Biochemist: The target is a DUF4426 domain-containing protein from Myxococcia: MSGSWRHASSSAEAAQRQRAIEASTEALPFFVRSRARERLAERTQPPSEIRLALDRGRIEMSASGRTLSLEVGGPAIEVEGEGGRGRVQASRGPRGELIISMRGTGGRRTTTYWLSEDGRELVLDVEIAAERLPAPIRYRLTYRRT

The starting minibinder is: MRRRRRERERFLREILEDIIDIVREFRKYPKKKKKKKKKKDDEEELIELLKIYLELKRFLFLLFFSSR

Co-folded model of the target and the binder:
């Protein structure tokens, strides 16, 4: 799955993401729901491009002007975001998927990366769960090799 | 450094704007359906609403590879 990947946007993908955000926030109090939905839509926008480099059990991943480097199956590493610190871990799924899990106080985001059968598409299955979020957000993104 | 200071200032400004909007929206709707409600009960409800939003916002801004 190493290489450069460009987001293959579609209206169906965008609608799935929007519906996932709406479903997850429906039970939030009225006074905060609209603002939460706006911020979720902003913070879940797919990066336009992802660069992956996998070498000897180490992954380097770049997107949105940020770079992440860690060992697959190794210890979680600390990262800093605008809202504080989090921890990121890379692992393998049962079918060889790449799993990137980020945890912070109050929540987690897990992204599972896998290739289509012909190797031309990189598929991202995203799950976001947080203590203050009434239900998890789940959606799928598709990227194509450039 | 200048870029990181600007990003932090923008993030903090967004927090303040969001707090103001939530408070303003909360104060639009009088609590006429509840009998004998103390002023302190309204303040506690508002504080809880702000906690929910701020904890969620803090978590959302931890997400690596999020776009701006």
């Amino acid at each position: 799955m190493s290489g450069s990947w460009r987001h293959a946007s579609s209206s169906a993908e965008a609608a799935q993401r929007q519906r996932a955000i709406e479903a997850s926030t429906e039970a939030l109090p009225f006074f905060v729901r609209s603002r939460a939905r706006e911020r979720l839509a902003e913070r879940t926008q797919p990066p336009s491009e992802i660069r992956l480099a996998l070498d000897r059990g180490r992954i380097e991943m770049s997107a949105s002007g940020r770079t992440l480097s860690l060992e697959v199956g190794g210890p979680a590493i600390e990262v800093e975001g605008e809202g504080g610190r989090g921890r990121v871990q890379a692992s393998r799924g049962p079918r060889g998927e790449l799993i990137i899990s980020m945890r912070g106080t109050g929540g987690r985001r897990t992204t599972t990366y896998w290739l289509s059968e012909d190797g031309r598409e990189l598929v991202l299955d995203v799950e976001i769960a947080a203590e203050r979020l009434p239900a998890p957000i789940r959606y799928r993104l598709t990227y194509r090799r450039t | 450094m200048r870029r990181r200071r600007r990003e932090r200032e923008r993030f903090l400004r967004e927090i303040l704007e969001d707090i103001i909007d939530i408070v303003r929206e909360f104060r639009k709707y009088p609590k006429k359906k509840k009998k004998k409600k103390k002023k302190k009960d309204d303040e506690e409800e508002l504080i809880e609403l702000l906690k929910i939003y701020l904890e969620l916002k803090r978590f959302l801004f931890l997400l690596f590879f999020s776009s701006r």

Structural biologist: Every structure and binding effect here is computed, not measured.

Biochemist: The first step is L56F/F59W/F64L. In binder helix 2, Leu56 grazes the target and Phe59 packs against its Gly107, Arg108, Ile128 and Ala130; the binder's loop residue Phe64 meets target Arg66, Leu68 and Met102. What is the predicted effect on binding, briefly?

Structural biologist: A large decline, with no reliable pose. The bigger rings may crowd the interface, but no substitution can be singled out. The starting design remains our reference.

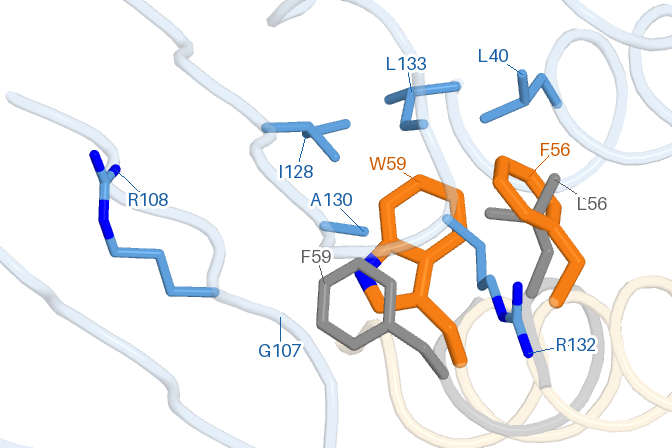
F59W and L56F overlaid on the earlier pose near target Ile128, Ala130 and Leu133, with old side chains gray, new ones orange and target residues blue. Dashes in these pictures mark polar contacts in a single prediction; only those that persist from model to model count as bonds in the text.

Biochemist: Take I22F/F26Q/K57Q. Binder Ile22 and Phe26, in helix 1, touch target Val32 and Phe31 respectively, while binder Lys57 sits near the like-charged target Arg39. Does this help or harm predicted binding?

Structural biologist: It harms, and the placement is uncertain. Disturbing the hydrophobic contacts may outweigh any relief of repulsion.

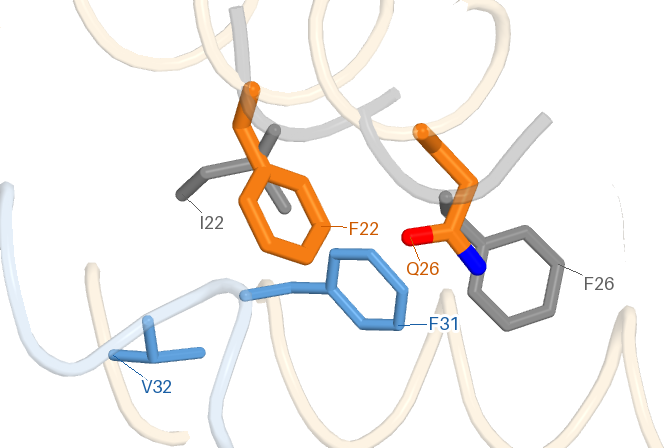
I22F and F26Q near target Phe31 and Val32.

Biochemist: In I52Y/Y53D/S67Y, binder Ile52 starts against target Arg132, and Tyr53 against target Val32 and Arg35; the binder's Ser67 hardly makes contact. Is this a predicted improvement?

Structural biologist: No, a regression, without a trustworthy pose. Aspartate may be a poor replacement for a ring beside valine.

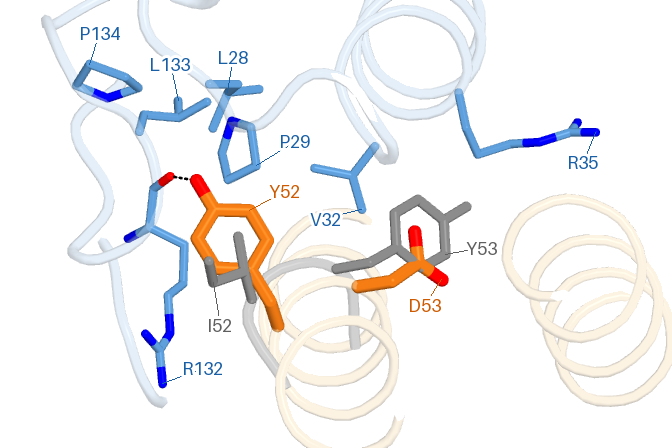
I52Y and Y53D near target Val32, Arg35 and Arg132.

Biochemist: E25F/K31W/L49F changes binder Glu25, Lys31 and Leu49. All border the target's Phe31 loop, the lysine only marginally. A verdict on the predicted effect?

Structural biologist: Decline. No convincing pose emerges, so crowding by the added aromatics is only a guess.

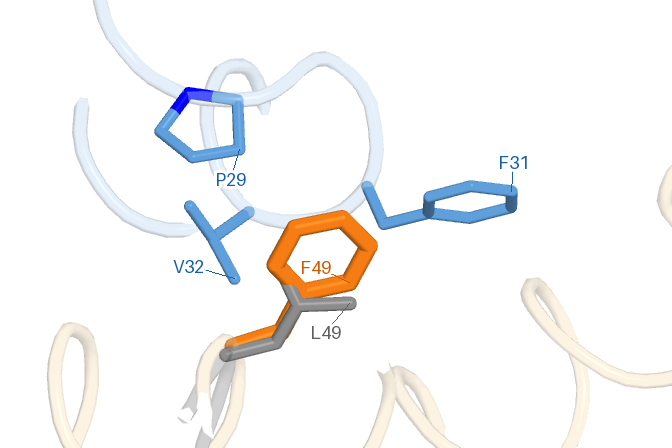
L49F near target Pro29, Phe31 and Val32.

Biochemist: Now E25Q/E48D/F59L. Binder Glu25 rests on target Phe30 and Phe31, Glu48 forms a salt bridge with target Arg132, and Phe59 covers the target's Ile128 patch. Helpful or harmful in the model?

Structural biologist: Neither, really. Binder Gln25 only brushes the target, Asp48 loses the bridge, and Leu59 keeps just target Ala130. New contacts, including binder Glu14 pairing with target Arg43, may compensate. The reference stays.

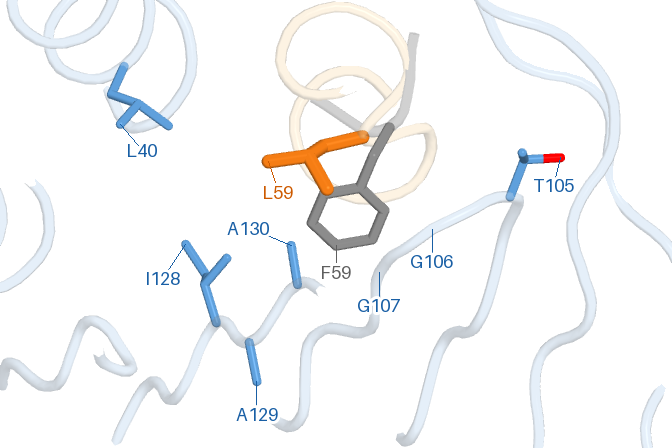
F59L near target Gly107, Ile128 and Ala130.

Biochemist: What about D18H/I52L/F61L? Binder Asp18 pairs with target Arg35 and Arg39, and Ile52 touches target Arg132. Binder Phe61 packs on target Arg43 and Glu82, with backbone hydrogen bonds to Glu82 and Gly83. Does predicted binding improve?

Structural biologist: No, it falls sharply, leaving no dependable pose. Removing an acid from between arginines is a plausible cause.

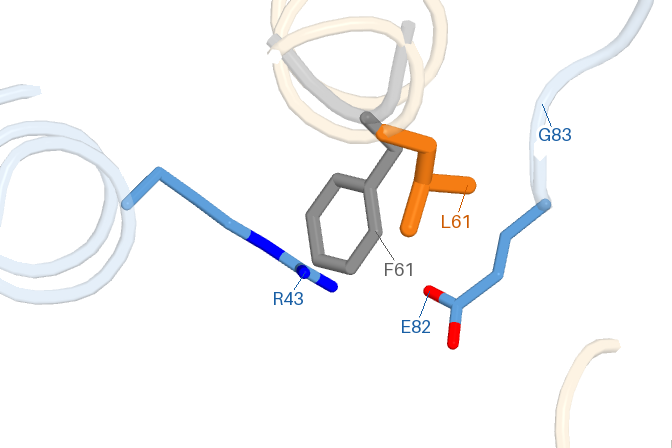
F61L near target Arg43, Glu82 and Gly83.

Biochemist: Next is F26I/L60M/F65M. Binder Phe26 touches target Phe31; Leu60 lies against target Arg39, Leu40 and Arg43; and Phe65 meets target Met61, Ala63, Arg66 and Leu68. Your prediction?

Structural biologist: Decline, with the pose unresolved. The replacements are all hydrophobic, so shape probably matters too.

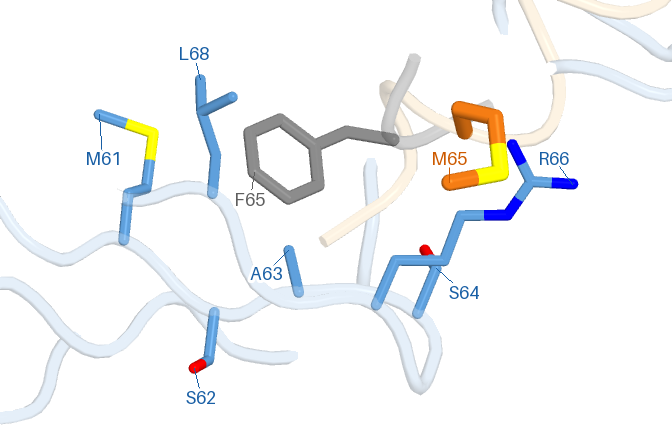
F65M overlaid on the earlier pose near target Met61, Arg66 and Leu68.

Biochemist: Consider F61L alone, replacing the helix 2 ring beside target Arg43 and Glu82. Is it predicted to help or harm?

Structural biologist: It helps, and becomes the reference. Binder Leu61 packs on target Glu82, and Phe59 gains target Gly106. The smaller side chain may let the helix settle better. The earlier decline with F61L therefore probably involves its companion substitutions.

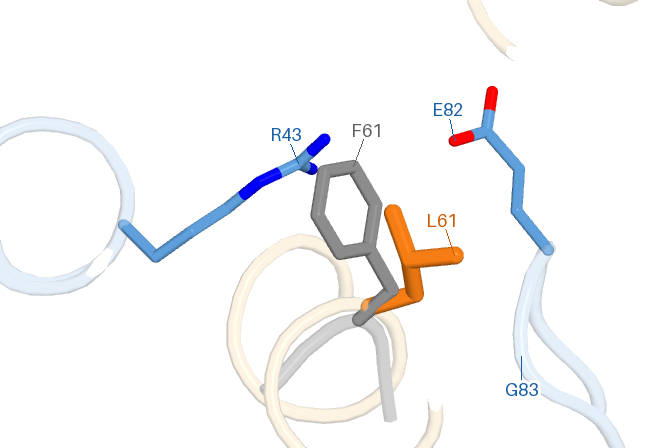
F61L alone near target Arg43, Glu82 and Gly83.

Biochemist: Then D21E/L62M/F65Y. Binder Asp21 forms a salt bridge with target Arg35, Leu62 lies on target Gly83, Gly84, Arg85 and Gly104, and Phe65 now touches target Arg66. A computed improvement?

Structural biologist: No, a regression. Binder Met62 reaches target Met102 and Tyr65 meets target Met61 and Ala63, but Glu21 only packs against the arginine. Losing that bridge may contribute, as the longer acid could be misaligned.

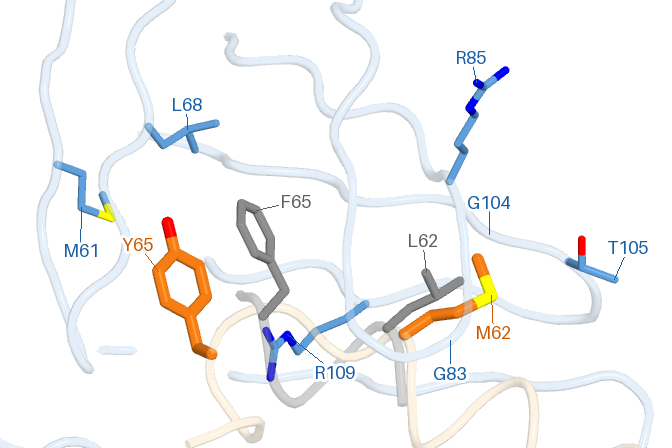
L62M and F65Y near target Met61, Gly83, Arg85 and Gly104.

Biochemist: F64N/F65Y changes neighbouring binder loop residues, both resting on target Arg66. What is predicted?

Structural biologist: Improvement, and we carry both forward. Binder Asn64 makes a backbone hydrogen bond with target Arg66, while Tyr65 settles against target Leu68, Val79, Val88 and Met102. Binder Ser66 also pairs backbones with target Glu80. Tyrosine lands elsewhere in the previous step, so asparagine may let the loop deliver it to this hydrophobic patch.

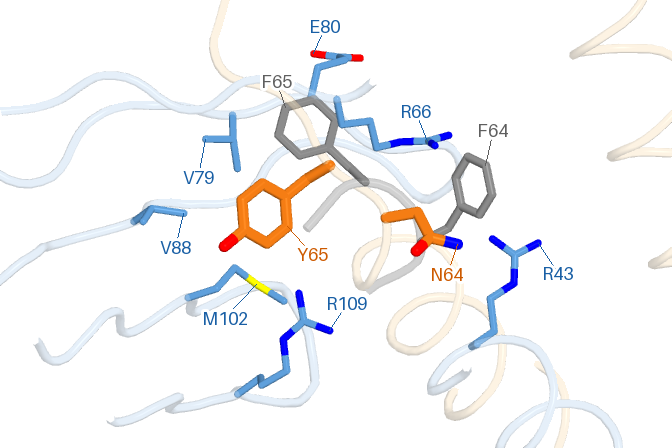
F64N and F65Y near target Arg66, Val79, Val88 and Met102.

Biochemist: With F11H/L62H, binder Phe11 starts out skimming target Glu82, and Leu62 covers target Gly84, Arg85, Met102 and Gly104. Help or harm, as modelled?

Structural biologist: Neither. Binder His11 hydrogen-bonds to target Glu82, and His62 to the backbone of target Thr105. Those gains may be offset by losses, including binder Glu14's bridge to target Arg43. We keep the reference.

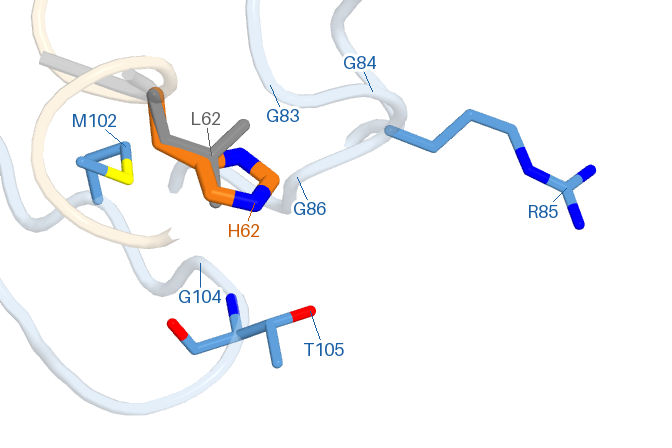
L62H near target Gly84, Met102 and Thr105.

Biochemist: L49F/E55M/F59L is all in helix 2. Binder Leu49 touches target Pro29, Phe31 and Val32; Glu55 pairs with target Arg132; Phe59 spans target Met102, Gly106 to Arg108, Ile128 and Ala130. Is better binding predicted?

Structural biologist: No, much worse, and the binder shifts. Its Phe49 keeps the same partners, Met55 cannot form the salt bridge, and Leu59 covers less. Since F59L appears in an earlier neutral combination, I suspect the lost charge or the combined disturbance.

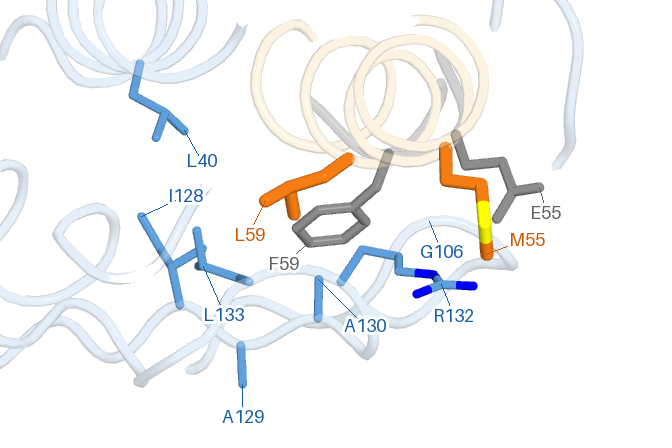
F59L and E55M near target Ile128, Ala130 and Arg132.

Biochemist: S67Q replaces a binder loop serine that hydrogen-bonds to target Thr67's backbone and touches Leu68. The predicted change?

Structural biologist: None. Binder Gln67 instead bonds to target Ser69's backbone and touches Ile77, apparently an even trade. The serine stays.

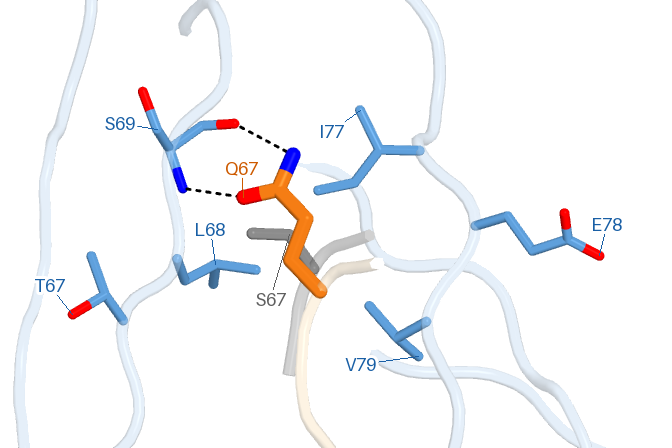
S67Q near target Thr67, Ser69 and Ile77.

Biochemist: F26L alters the helix 1 ring lying against target Phe31. Does the prediction say it helps or harms?

Structural biologist: Harms. Binder Leu26 still touches that ring, but contacts elsewhere go, including binder Tyr53 with target Ala36. Aromatic packing may steady the whole pose, consistent with the declines in variants carrying glutamine or isoleucine here.

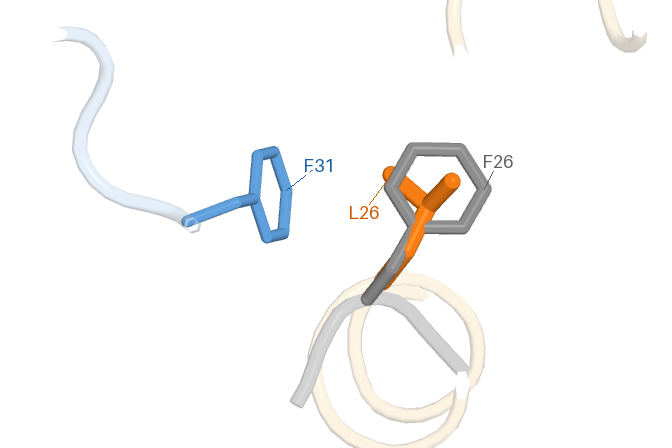
F26L beside target Phe31.

Biochemist: Now F11A/E14Q/R58L. Binder Phe11 grazes target Glu82, and Arg58 touches target Thr105. Binder Glu14 pairs with target Arg39 and Arg43 but lies near the target's Glu42. Is this expected to improve binding?

Structural biologist: Yes, and it is the new reference. Binder Gln14 still packs on target Arg39 and hydrogen-bonds to Glu42, while Ala11 and Leu58 make no lasting contact. Binder Glu7 gains a bridge to target Arg66. A neutral amide may suit these mixed charges, though its contribution is not isolated.

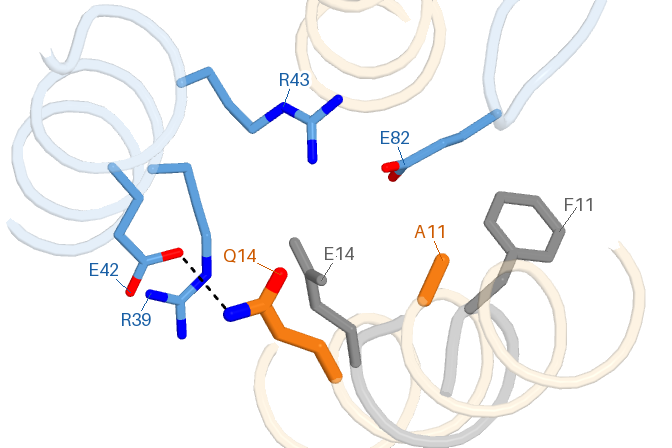
E14Q and F11A near target Arg39, Glu42, Arg43 and Glu82.

Biochemist: R8A removes a helix 1 arginine that scarcely reaches target Glu82. A verdict on the computed effect?

Structural biologist: None. Binder Ala8 has no stable contact, so the position seems peripheral. The reference is unchanged.

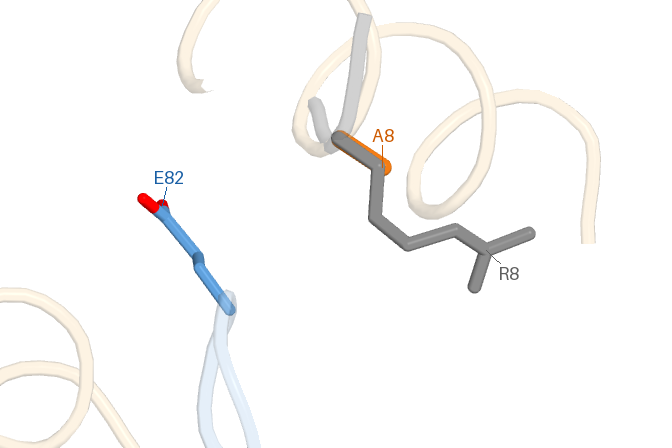
R8A near target Glu82.

Biochemist: E48D shortens the helix 2 acid paired with target Arg132. Is that predicted to help or harm?

Structural biologist: Neither, really, so glutamate stays. Binder Asp48 loses the contact, suggesting that this bridge is dispensable, perhaps because binder Glu55 pairs with the same arginine.

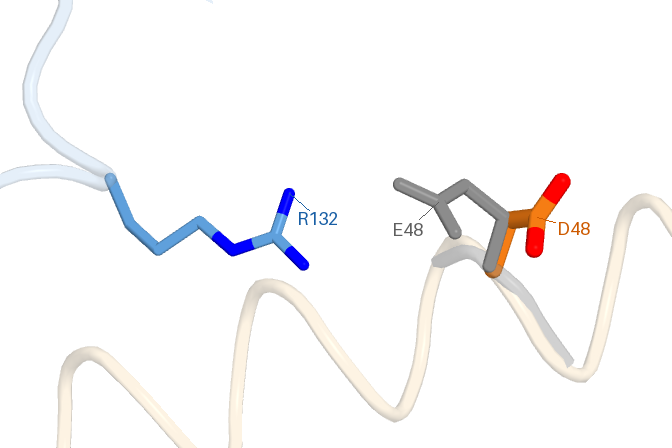
E48D near target Arg132.

Biochemist: Which design comes out best overall?

Structural biologist: The one carrying F11A/E14Q/R58L/F61L/F64N/F65Y, predicted to bind far better than the start, with a confidently modelled interface: MRRRRRERERALRQILEDIIDIVREFRKYPKKKKKKKKKKDDEEELIELLKIYLELKLFLLLLNYSSR

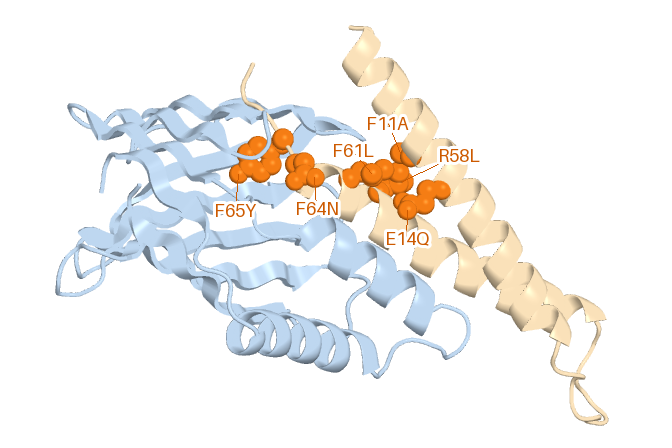
The final complex, with the target pale blue, the binder pale orange and side chains that differ from the start as orange spheres.

Biochemist: So what does this target want from a binder?

Structural biologist: The predictions favor well-fitted hydrophobic groups flanked by acids. On the binder, that means aromatic Phe26 and aliphatic Ile22 and Leu49 around target Phe31 and Val32; Phe59 over target Ile128 and Ala130; Leu60 against target Leu40; and leucine at 61, beside target Glu82. The loop does best with Asn64 and Tyr65 together, placing the ring against target Leu68, Val79, Val88 and Met102.

Binder Asp18 and Asp21 suit target Arg35, Glu55 suits target Arg132, and neutral Gln14 fits beside target Glu42, though support for these comes from combined substitutions. Binder positions 8, 48 and 67 look tolerant. The predictions argue against losing the ring at 26, adding several bulky aromatics at once, or disturbing the acids at 18, 21 and 55.